# Side-chain swaps in a nanobody against an Enterobacterales cytoplasmic protein

The target, a cytoplasmic protein from Enterobacterales: MLAEIIKRCLNNDAGCKSIYHSEKIDTQAEVSIVVNLWEINGEITLLLTREDDLIPASDSVCPECWIKWEVLNAEDVGITPRYASFTSECQQNYWLKRHLPLS

The starting nanobody: QVQLVETGGGLVQPGGSLRLSCTASGFTFSDYFMNWVRQAPGKGLEWLSGISEGDGSTYYVDSVKGRFTISRDNAKNTLYLQMNSLQPDDTAVYFCARINNGPGAPRENPIYWGQGTQVTVSS

Modelled complex:
């Protein structure tokens, strides 16, 4: 359920309305910070916070970053889980794959 | 320690107005995106409005646009919500919330909440 909502917002699917987006560079901390807030079907509010190092520590295929998803509003629908966190996009993509139904 | 304290709730008739206040302490208020969220009885939380740090850009869900106005006074560490044309469906506990849009956001708690203030719209 949470994985489906995340995928829909990342794909900018119908019914996912972007409410707020912020992208900031903090040169003192040497990071970029992204915040996104979506409303899904007028019922669910989903927050993304993401932090990337401005200069990745390695040249790995999937550099470390910090990603957190949190459900701020879910009527009686019962979204599960209410949050998920990842330390790379590869970890996020793997988790999404495992929690989305195959057709 | 981060603290958010909401005041200004109460009982109003339909069509009435209220102004909510949220006093912040324990952090540099002017650095953060600040928000109002509500929870109606037996319902989930509903994000309503936000106001950015810096330029003070404001954001609203469609259901409150034109009726509610978010504002902030950084000198007083205070967030406001002016609520006009209140209807029974606006009955809820209203929470002030800090969404962390600075360094460490995903590794720390991304949201801090106040205790809430009750708004009841009844005829």
């Amino acid at each position: 359920m949470l994985a489906e909502i995340i995928k829909r917002c990342l794909n900018n699917d119908a019914g996912c309305k972007s409410i707020y987006h912020s992208e900031k560079i903090d040169t003192q901390a040497e990071v970029s910070i992204v915040v996104n807030l979506w409303e899904i079907n007028g019922e669910i509010t989903l927050l993304l916070t993401r932090e990337d190092d401005l200069i990745p520590a390695s040249d790995s295929v999937c550099p470390e970053c910090w990603i957190k998803w949190e459900v701020l509003n879910a009527e009686d629908v019962g979204i599960t889980p209410r949050y998920a966190s990842f330390t790379s996009e590869c970890q996020q993509n793997y988790w999404l794959k495992r929690h989305l139904p195959l057709s | 320690q981060v603290q958010l304290v909401e005041t200004g709730g109460g009982l109003v008739q339909p069509g009435g107005s209220l102004r909510l206040s949220c006093t912040a302490s324990g952090f540099t208020f002017s650095d953060y995106f600040m928000n109002w969220v509500r929870q109606a009885p037996g319902k989930g939380l509903e994000w309503l409005s936000g106001i950015s740090e810096g330029d003070g850009s404001t954001y609203y869900v469609d259901s409150v646009k034109g009726r509610f106005t978010i504002s902030r006074d950084n000198a007083k560490n205070t967030l406001y919500l002016q609520m006009n044309s209140l209807q029974p469906d606006d009955t809820a506990v209203y929470f002030c919330a800090r969404i962390n849009n600075g360094p460490g956001a995903p590794r720390e708690n991304p949201i801090y909440w106040g205790q809430g203030t009750q708004v009841t719209v009844s005829s």

All structures and binding effects here were computed, not measured. Numbering is sequential along each chain, without an antibody scheme.

The site lay mostly on the target's strands, mixing hydrophobic residues such as Tyr20, Leu47 and Trp66 with charged ones such as Lys24 and Glu51. The nanobody approached it mainly through CDR3, helped by CDR1, CDR2 and the framework. Below, residues are the binder's unless assigned to the target. Each mutant was built on the incumbent, the best design so far.

## Ile99Val, Asn101Ser, Gly104Leu

Under isoleucine 99 to valine, asparagine 101 to serine and glycine 104 to leucine, predicted affinity moved downward. In CDR3, Ile99 had rested on target Leu47, and the Gly104 backbone had hydrogen-bonded to target Glu51. Leucine may have restricted the loop, but the mutant could not be placed reliably.

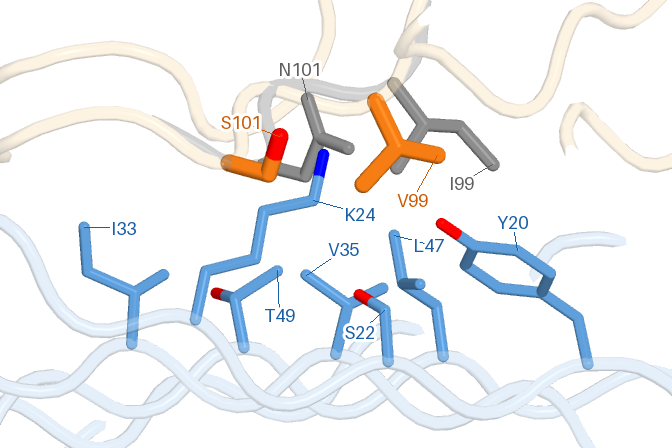
Asn101Ser and Ile99Val, with old side chains gray, new ones orange, and target residues including Tyr20, Lys24 and Leu47 blue. Each close-up shows one of several predicted models, with close polar atoms joined by dashes; the text goes by what most predictions agree on, which may be fewer bonds.

## Tyr59Gly, Ile99Pro, Glu108Ile

Here tyrosine 59 to glycine, isoleucine 99 to proline and glutamate 108 to isoleucine were examined, and modelled binding was greatly diminished. Glycine removed a CDR2 ring that had leaned on target Tyr20, while proline may have distorted the base of CDR3. No dependable complex emerged to check either idea.

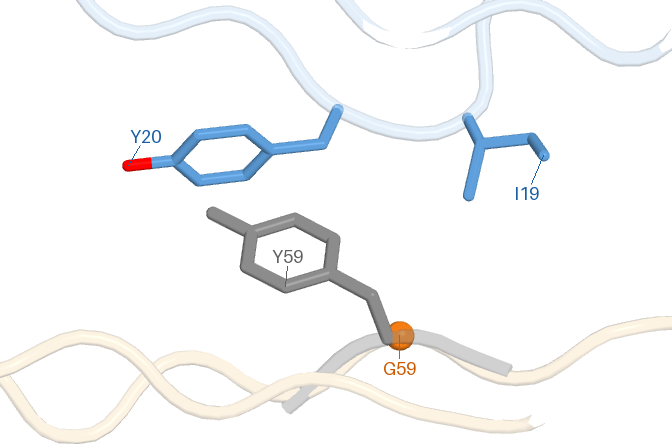
Tyr59Gly, overlaid on the earlier pose beside target Ile19 and Tyr20.

## Ile99Leu

Computed affinity after isoleucine 99 to leucine stood below the incumbent's. The mutant's placement was uncertain, but since leucine is equally large and similarly greasy, side-chain shape probably mattered beside target Leu47.

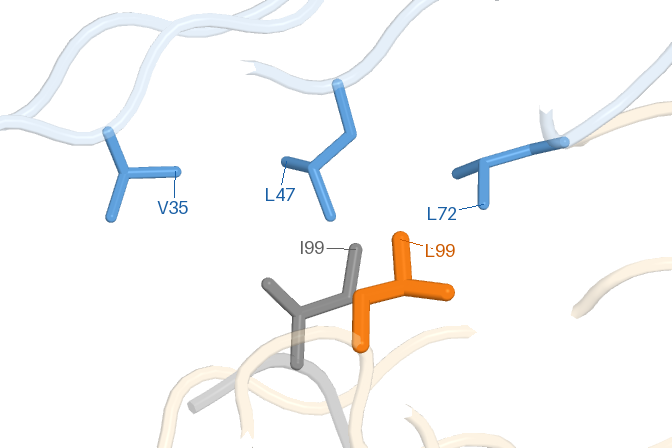
Ile99Leu, overlaid on the earlier pose with target Val35, Leu47 and Leu72.

## Pro106Ala

Proline 106 to alanine tended to improve predicted binding, and this mutant became the incumbent. Alanine kept the CDR3 packing against target Thr49, Arg50, Glu51 and Trp66, gave up target Ile67, and added a backbone hydrogen bond to target Glu51. Proline lacks an amide hydrogen, so freeing this backbone plausibly helped. Elsewhere, target Lys24 traded a salt bridge with binder Glu53 for a hydrogen bond with binder Asn101.

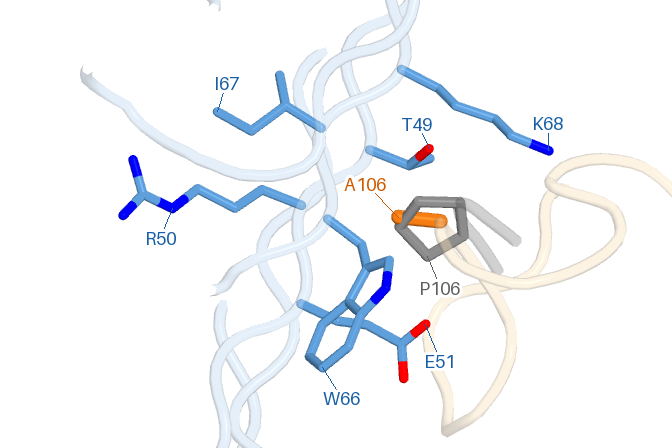
Pro106Ala amid target Thr49, Arg50, Glu51 and Trp66.

## Phe33Ile, Pro110Gln, Ile111Leu

With phenylalanine 33 to isoleucine, proline 110 to glutamine and isoleucine 111 to leucine, modelled binding probably deteriorated. Gln110 gained hydrogen bonds to target Thr49 and the target Lys68 backbone. However, CDR1 position 33 lost target Leu37, Ile99 left target Leu47, and framework Leu45 lost its backbone bond to target Ala74. Those losses may have outweighed the gains.

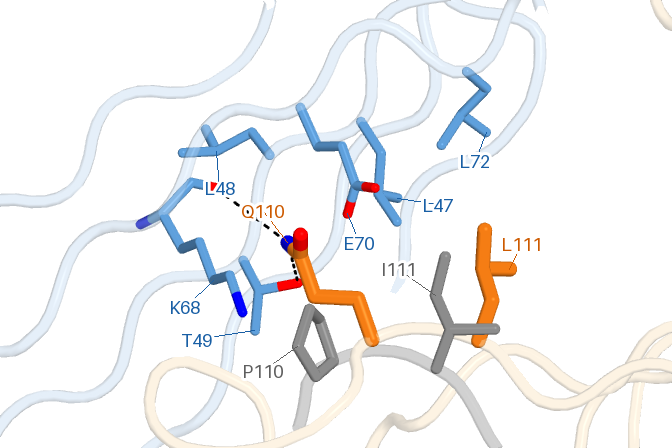
Pro110Gln and Ile111Leu with target Leu47, Thr49, Lys68 and Leu72.

## Ser52Ala, Asn100Asp, Ala106Pro

The mutant combining serine 52 to alanine, asparagine 100 to aspartate and alanine 106 to proline was predicted to bind far less tightly than the incumbent. It gave no trustworthy pose. Ser52 and Asn100 had made little or no target contact, so suspicion fell on the restored proline, though its partners may have contributed.

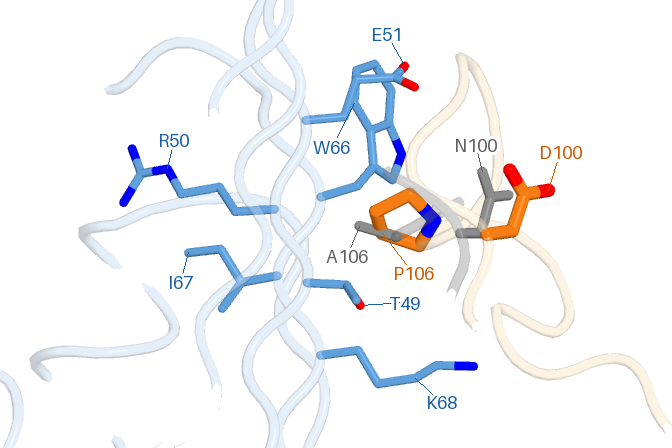
Ala106Pro and Asn100Asp, shown with target Thr49, Glu51 and Trp66.

## Asn101Thr, Gly102Thr, Arg107His

Under asparagine 101 to threonine, glycine 102 to threonine and arginine 107 to histidine, computed affinity fell. Thr101 still hydrogen-bonded to target Lys24 but no longer to target Tyr20. His107 stayed against target Trp66 without arginine's salt bridges to target Glu51 and Asp53. A mostly neutral histidine probably suited that acidic patch less well.

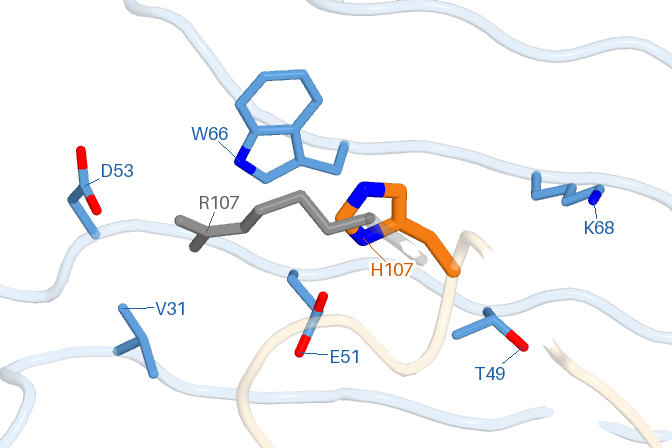
Arg107His near target Glu51, Asp53 and Trp66.

## Phe33Tyr

Phenylalanine 33 to tyrosine left predicted binding essentially unaffected, and the incumbent stayed. The ring still lay on target Tyr20 but lost target Leu37, and Arg107 dropped a backbone bond to target Glu51. The added hydroxyl seemed merely tolerated.

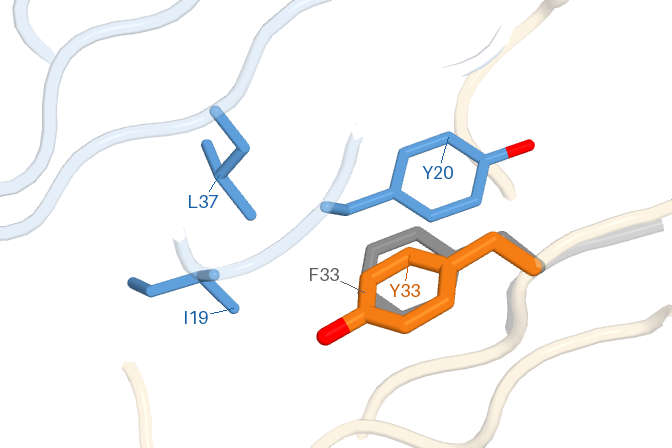
Phe33Tyr beside target Ile19, Tyr20 and Leu37.

## Tyr59Glu, Asn101Trp, Ala106Tyr

Expected affinity after tyrosine 59 to glutamate, asparagine 101 to tryptophan and alanine 106 to tyrosine stood far below the incumbent's. Tyr59 had covered target Ile19, an unpromising partner for a carboxylate. Large rings may also have crowded the spaces where Asn101 met target Tyr20 and Lys24 and Ala106 met target Trp66. Without a settled pose, this remained conjecture.

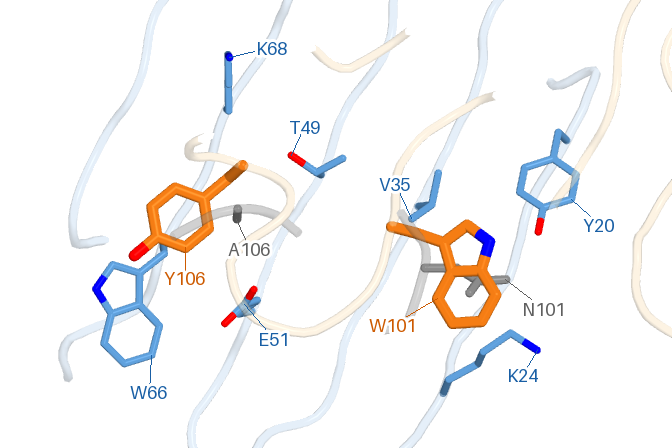
Ala106Tyr and Asn101Trp with target Tyr20, Lys24, Glu51 and Trp66.

## Asn101Thr, Ala106Pro, Arg107His

Together, asparagine 101 to threonine, alanine 106 to proline and arginine 107 to histidine tended to worsen modelled binding. Pro106 touched only target Glu51, His107 made no salt bridges, and the backbones at 104 and 106 lost their bonds to that glutamate. New bonds to target Lys24 and Asp26 apparently did not compensate.

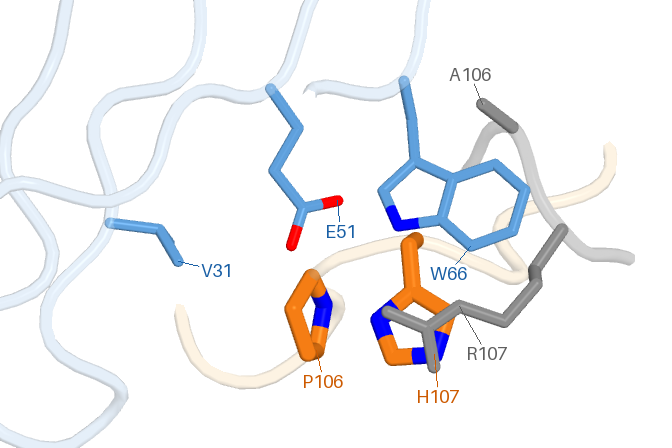
Ala106Pro and Arg107His near target Val31, Glu51 and Trp66, with the old binder overlaid on the new pose.

## Phe29Val, Phe33Tyr, Ala105Val

With phenylalanine 29 to valine, phenylalanine 33 to tyrosine and alanine 105 to valine, computed binding probably improved, and all three were carried forward. Val105 added packing against target Glu51 while losing a backbone bond to target Thr49. Tyr33 additionally reached target Ile19, and the framework Gly44 backbone bonded to target Asp76. Position 29 made no lasting contact either way. Since Tyr33 alone had been neutral, one or both valines were probably needed.

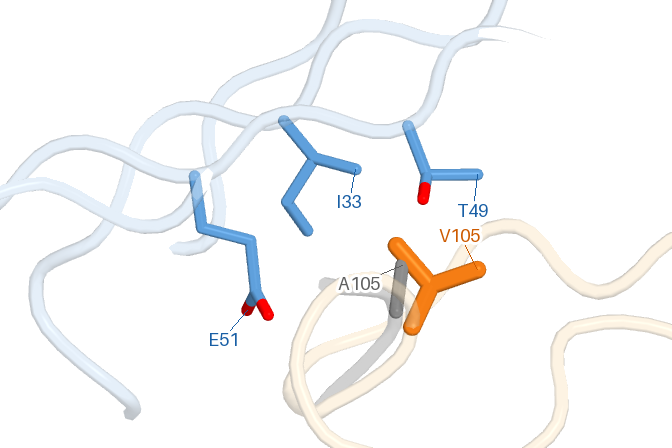
Ala105Val with target Ile33, Thr49 and Glu51.

## Asn100Asp

Taken alone, the asparagine 100 to aspartate mutant was expected to bind about as tightly as the incumbent, and was not kept. Either side chain only grazed target Val35, which may explain why the charge mattered little.

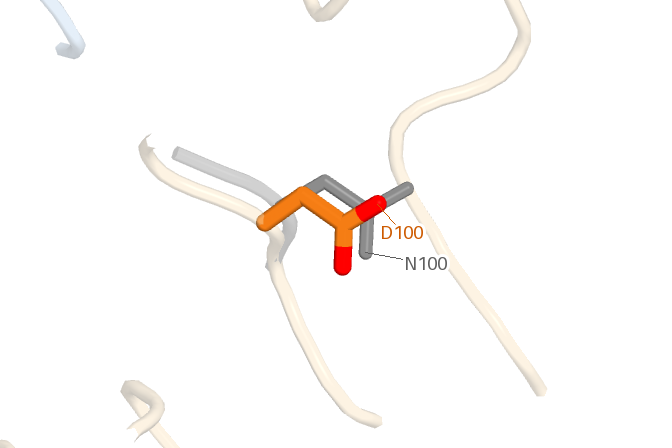
Asn100Asp, with no target residue close enough to draw.

## Arg107Tyr

Under arginine 107 to tyrosine, predicted affinity moved downward. Tyrosine preserved the packing on target Trp66 but lost the salt bridge to target Glu51, and Val105 stopped packing there too. This single swap suggested that covering the indole was insufficient without the positive charge.

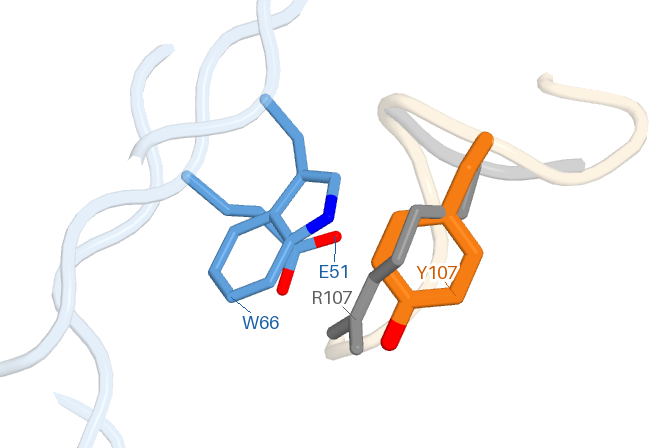
Arg107Tyr beside target Glu51 and Trp66.

## Ile99Val, Val105Thr, Asn109Trp

Isoleucine 99 to valine, valine 105 to threonine and asparagine 109 to tryptophan sharply diminished modelled binding. The shorter Val99 lost target Leu37, the more polar Thr105 no longer packed against target Glu51, and Trp109 found no steady partner. Thinner packing may have contributed, though the contacts hardly explained so large a drop.

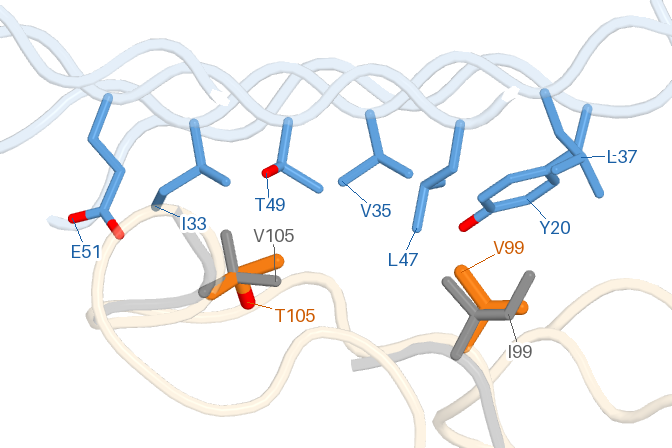
Val105Thr and Ile99Val with target Leu37, Leu47, Thr49 and Glu51.

## Val105His, Arg107Tyr

Computed affinity after valine 105 to histidine and arginine 107 to tyrosine stood far below the incumbent's. Tyr107 spread over more target surface but made no salt bridge. His105 lost target Thr49 and only brushed target Glu51, while Pro103 left target Ala29 and Ile33. The fall exceeded that for Tyr107 alone, suggesting that histidine fitted poorly.

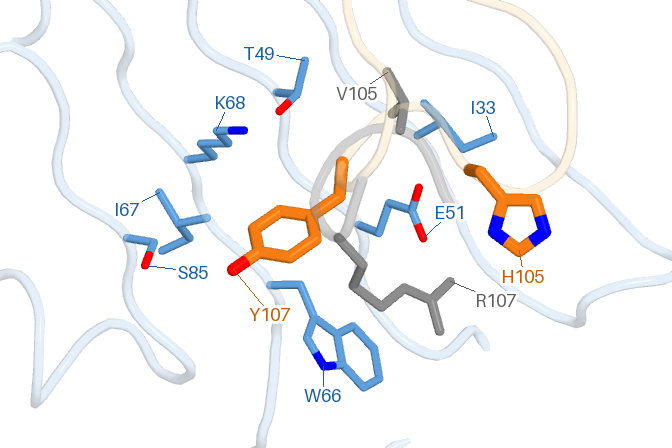
Arg107Tyr and Val105His among target Thr49, Glu51, Trp66 and Lys68.

## Asn100Asp, Glu108Gly

Asparagine 100 to aspartate with glutamate 108 to glycine tended to improve predicted binding, and both were kept. Asp100 remained peripheral, Gly108 retained the backbone bond to target Lys68, and Pro110 shifted from target Leu47 to target Thr49. Asp100 alone had been neutral, pointing to the glycine or the pairing. The contacts offered no clear reason, though glycine may have eased the loop's turn.

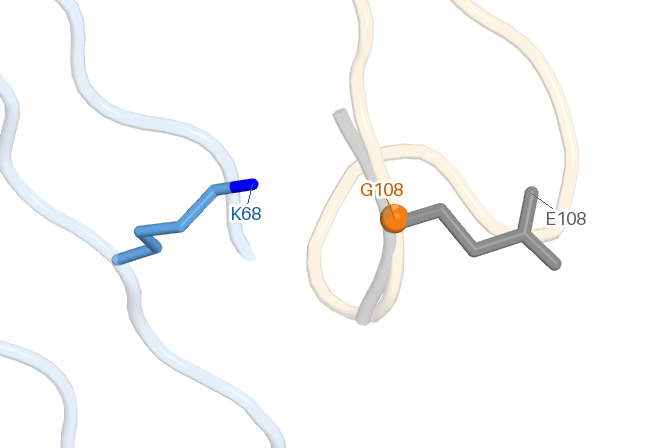
Glu108Gly beside target Lys68.

## The resulting design

That mutant was the best overall, with predicted binding far better than the start's and a confidently modelled interface. It carried Val29, Tyr33, Asp100, Val105, Ala106 and Gly108.

Its sequence: QVQLVETGGGLVQPGGSLRLSCTASGFTVSDYYMNWVRQAPGKGLEWLSGISEGDGSTYYVDSVKGRFTISRDNAKNTLYLQMNSLQPDDTAVYFCARIDNGPGVARGNPIYWGQGTQVTVSS

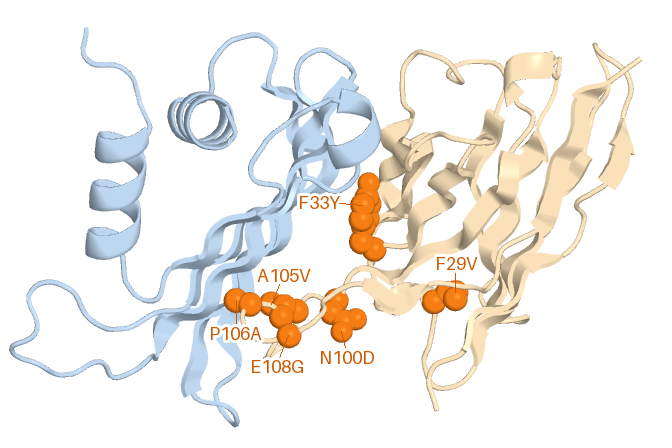
The final complex, with the target pale blue, the binder pale orange and the changed side chains as orange spheres.

## What this target wants

The predictions favored a CDR3 gathered around target Glu51: glycine at 104, a compact hydrophobic valine at 105, alanine with its free backbone amide at 106, and arginine at 107 to pair with the acid while lying on target Trp66. At 108, the backbone sufficed to hold target Lys68.

Around that core, they favored small, polar Asn101 at target Tyr20 and Lys24, Pro103 against target Ala29 and Ile33, and Ile111 on target Leu47 and Leu72. Aromatic rings at binder positions 33 and 59 covered the target's Ile19 and Tyr20 patch.

Single swaps argued against leucine at 99, proline at 106 and tyrosine at 107. Less directly, combined swaps argued against other replacements of Ile99, large rings at 101 or 106, threonine or histidine at 105, and removing the ring at 59.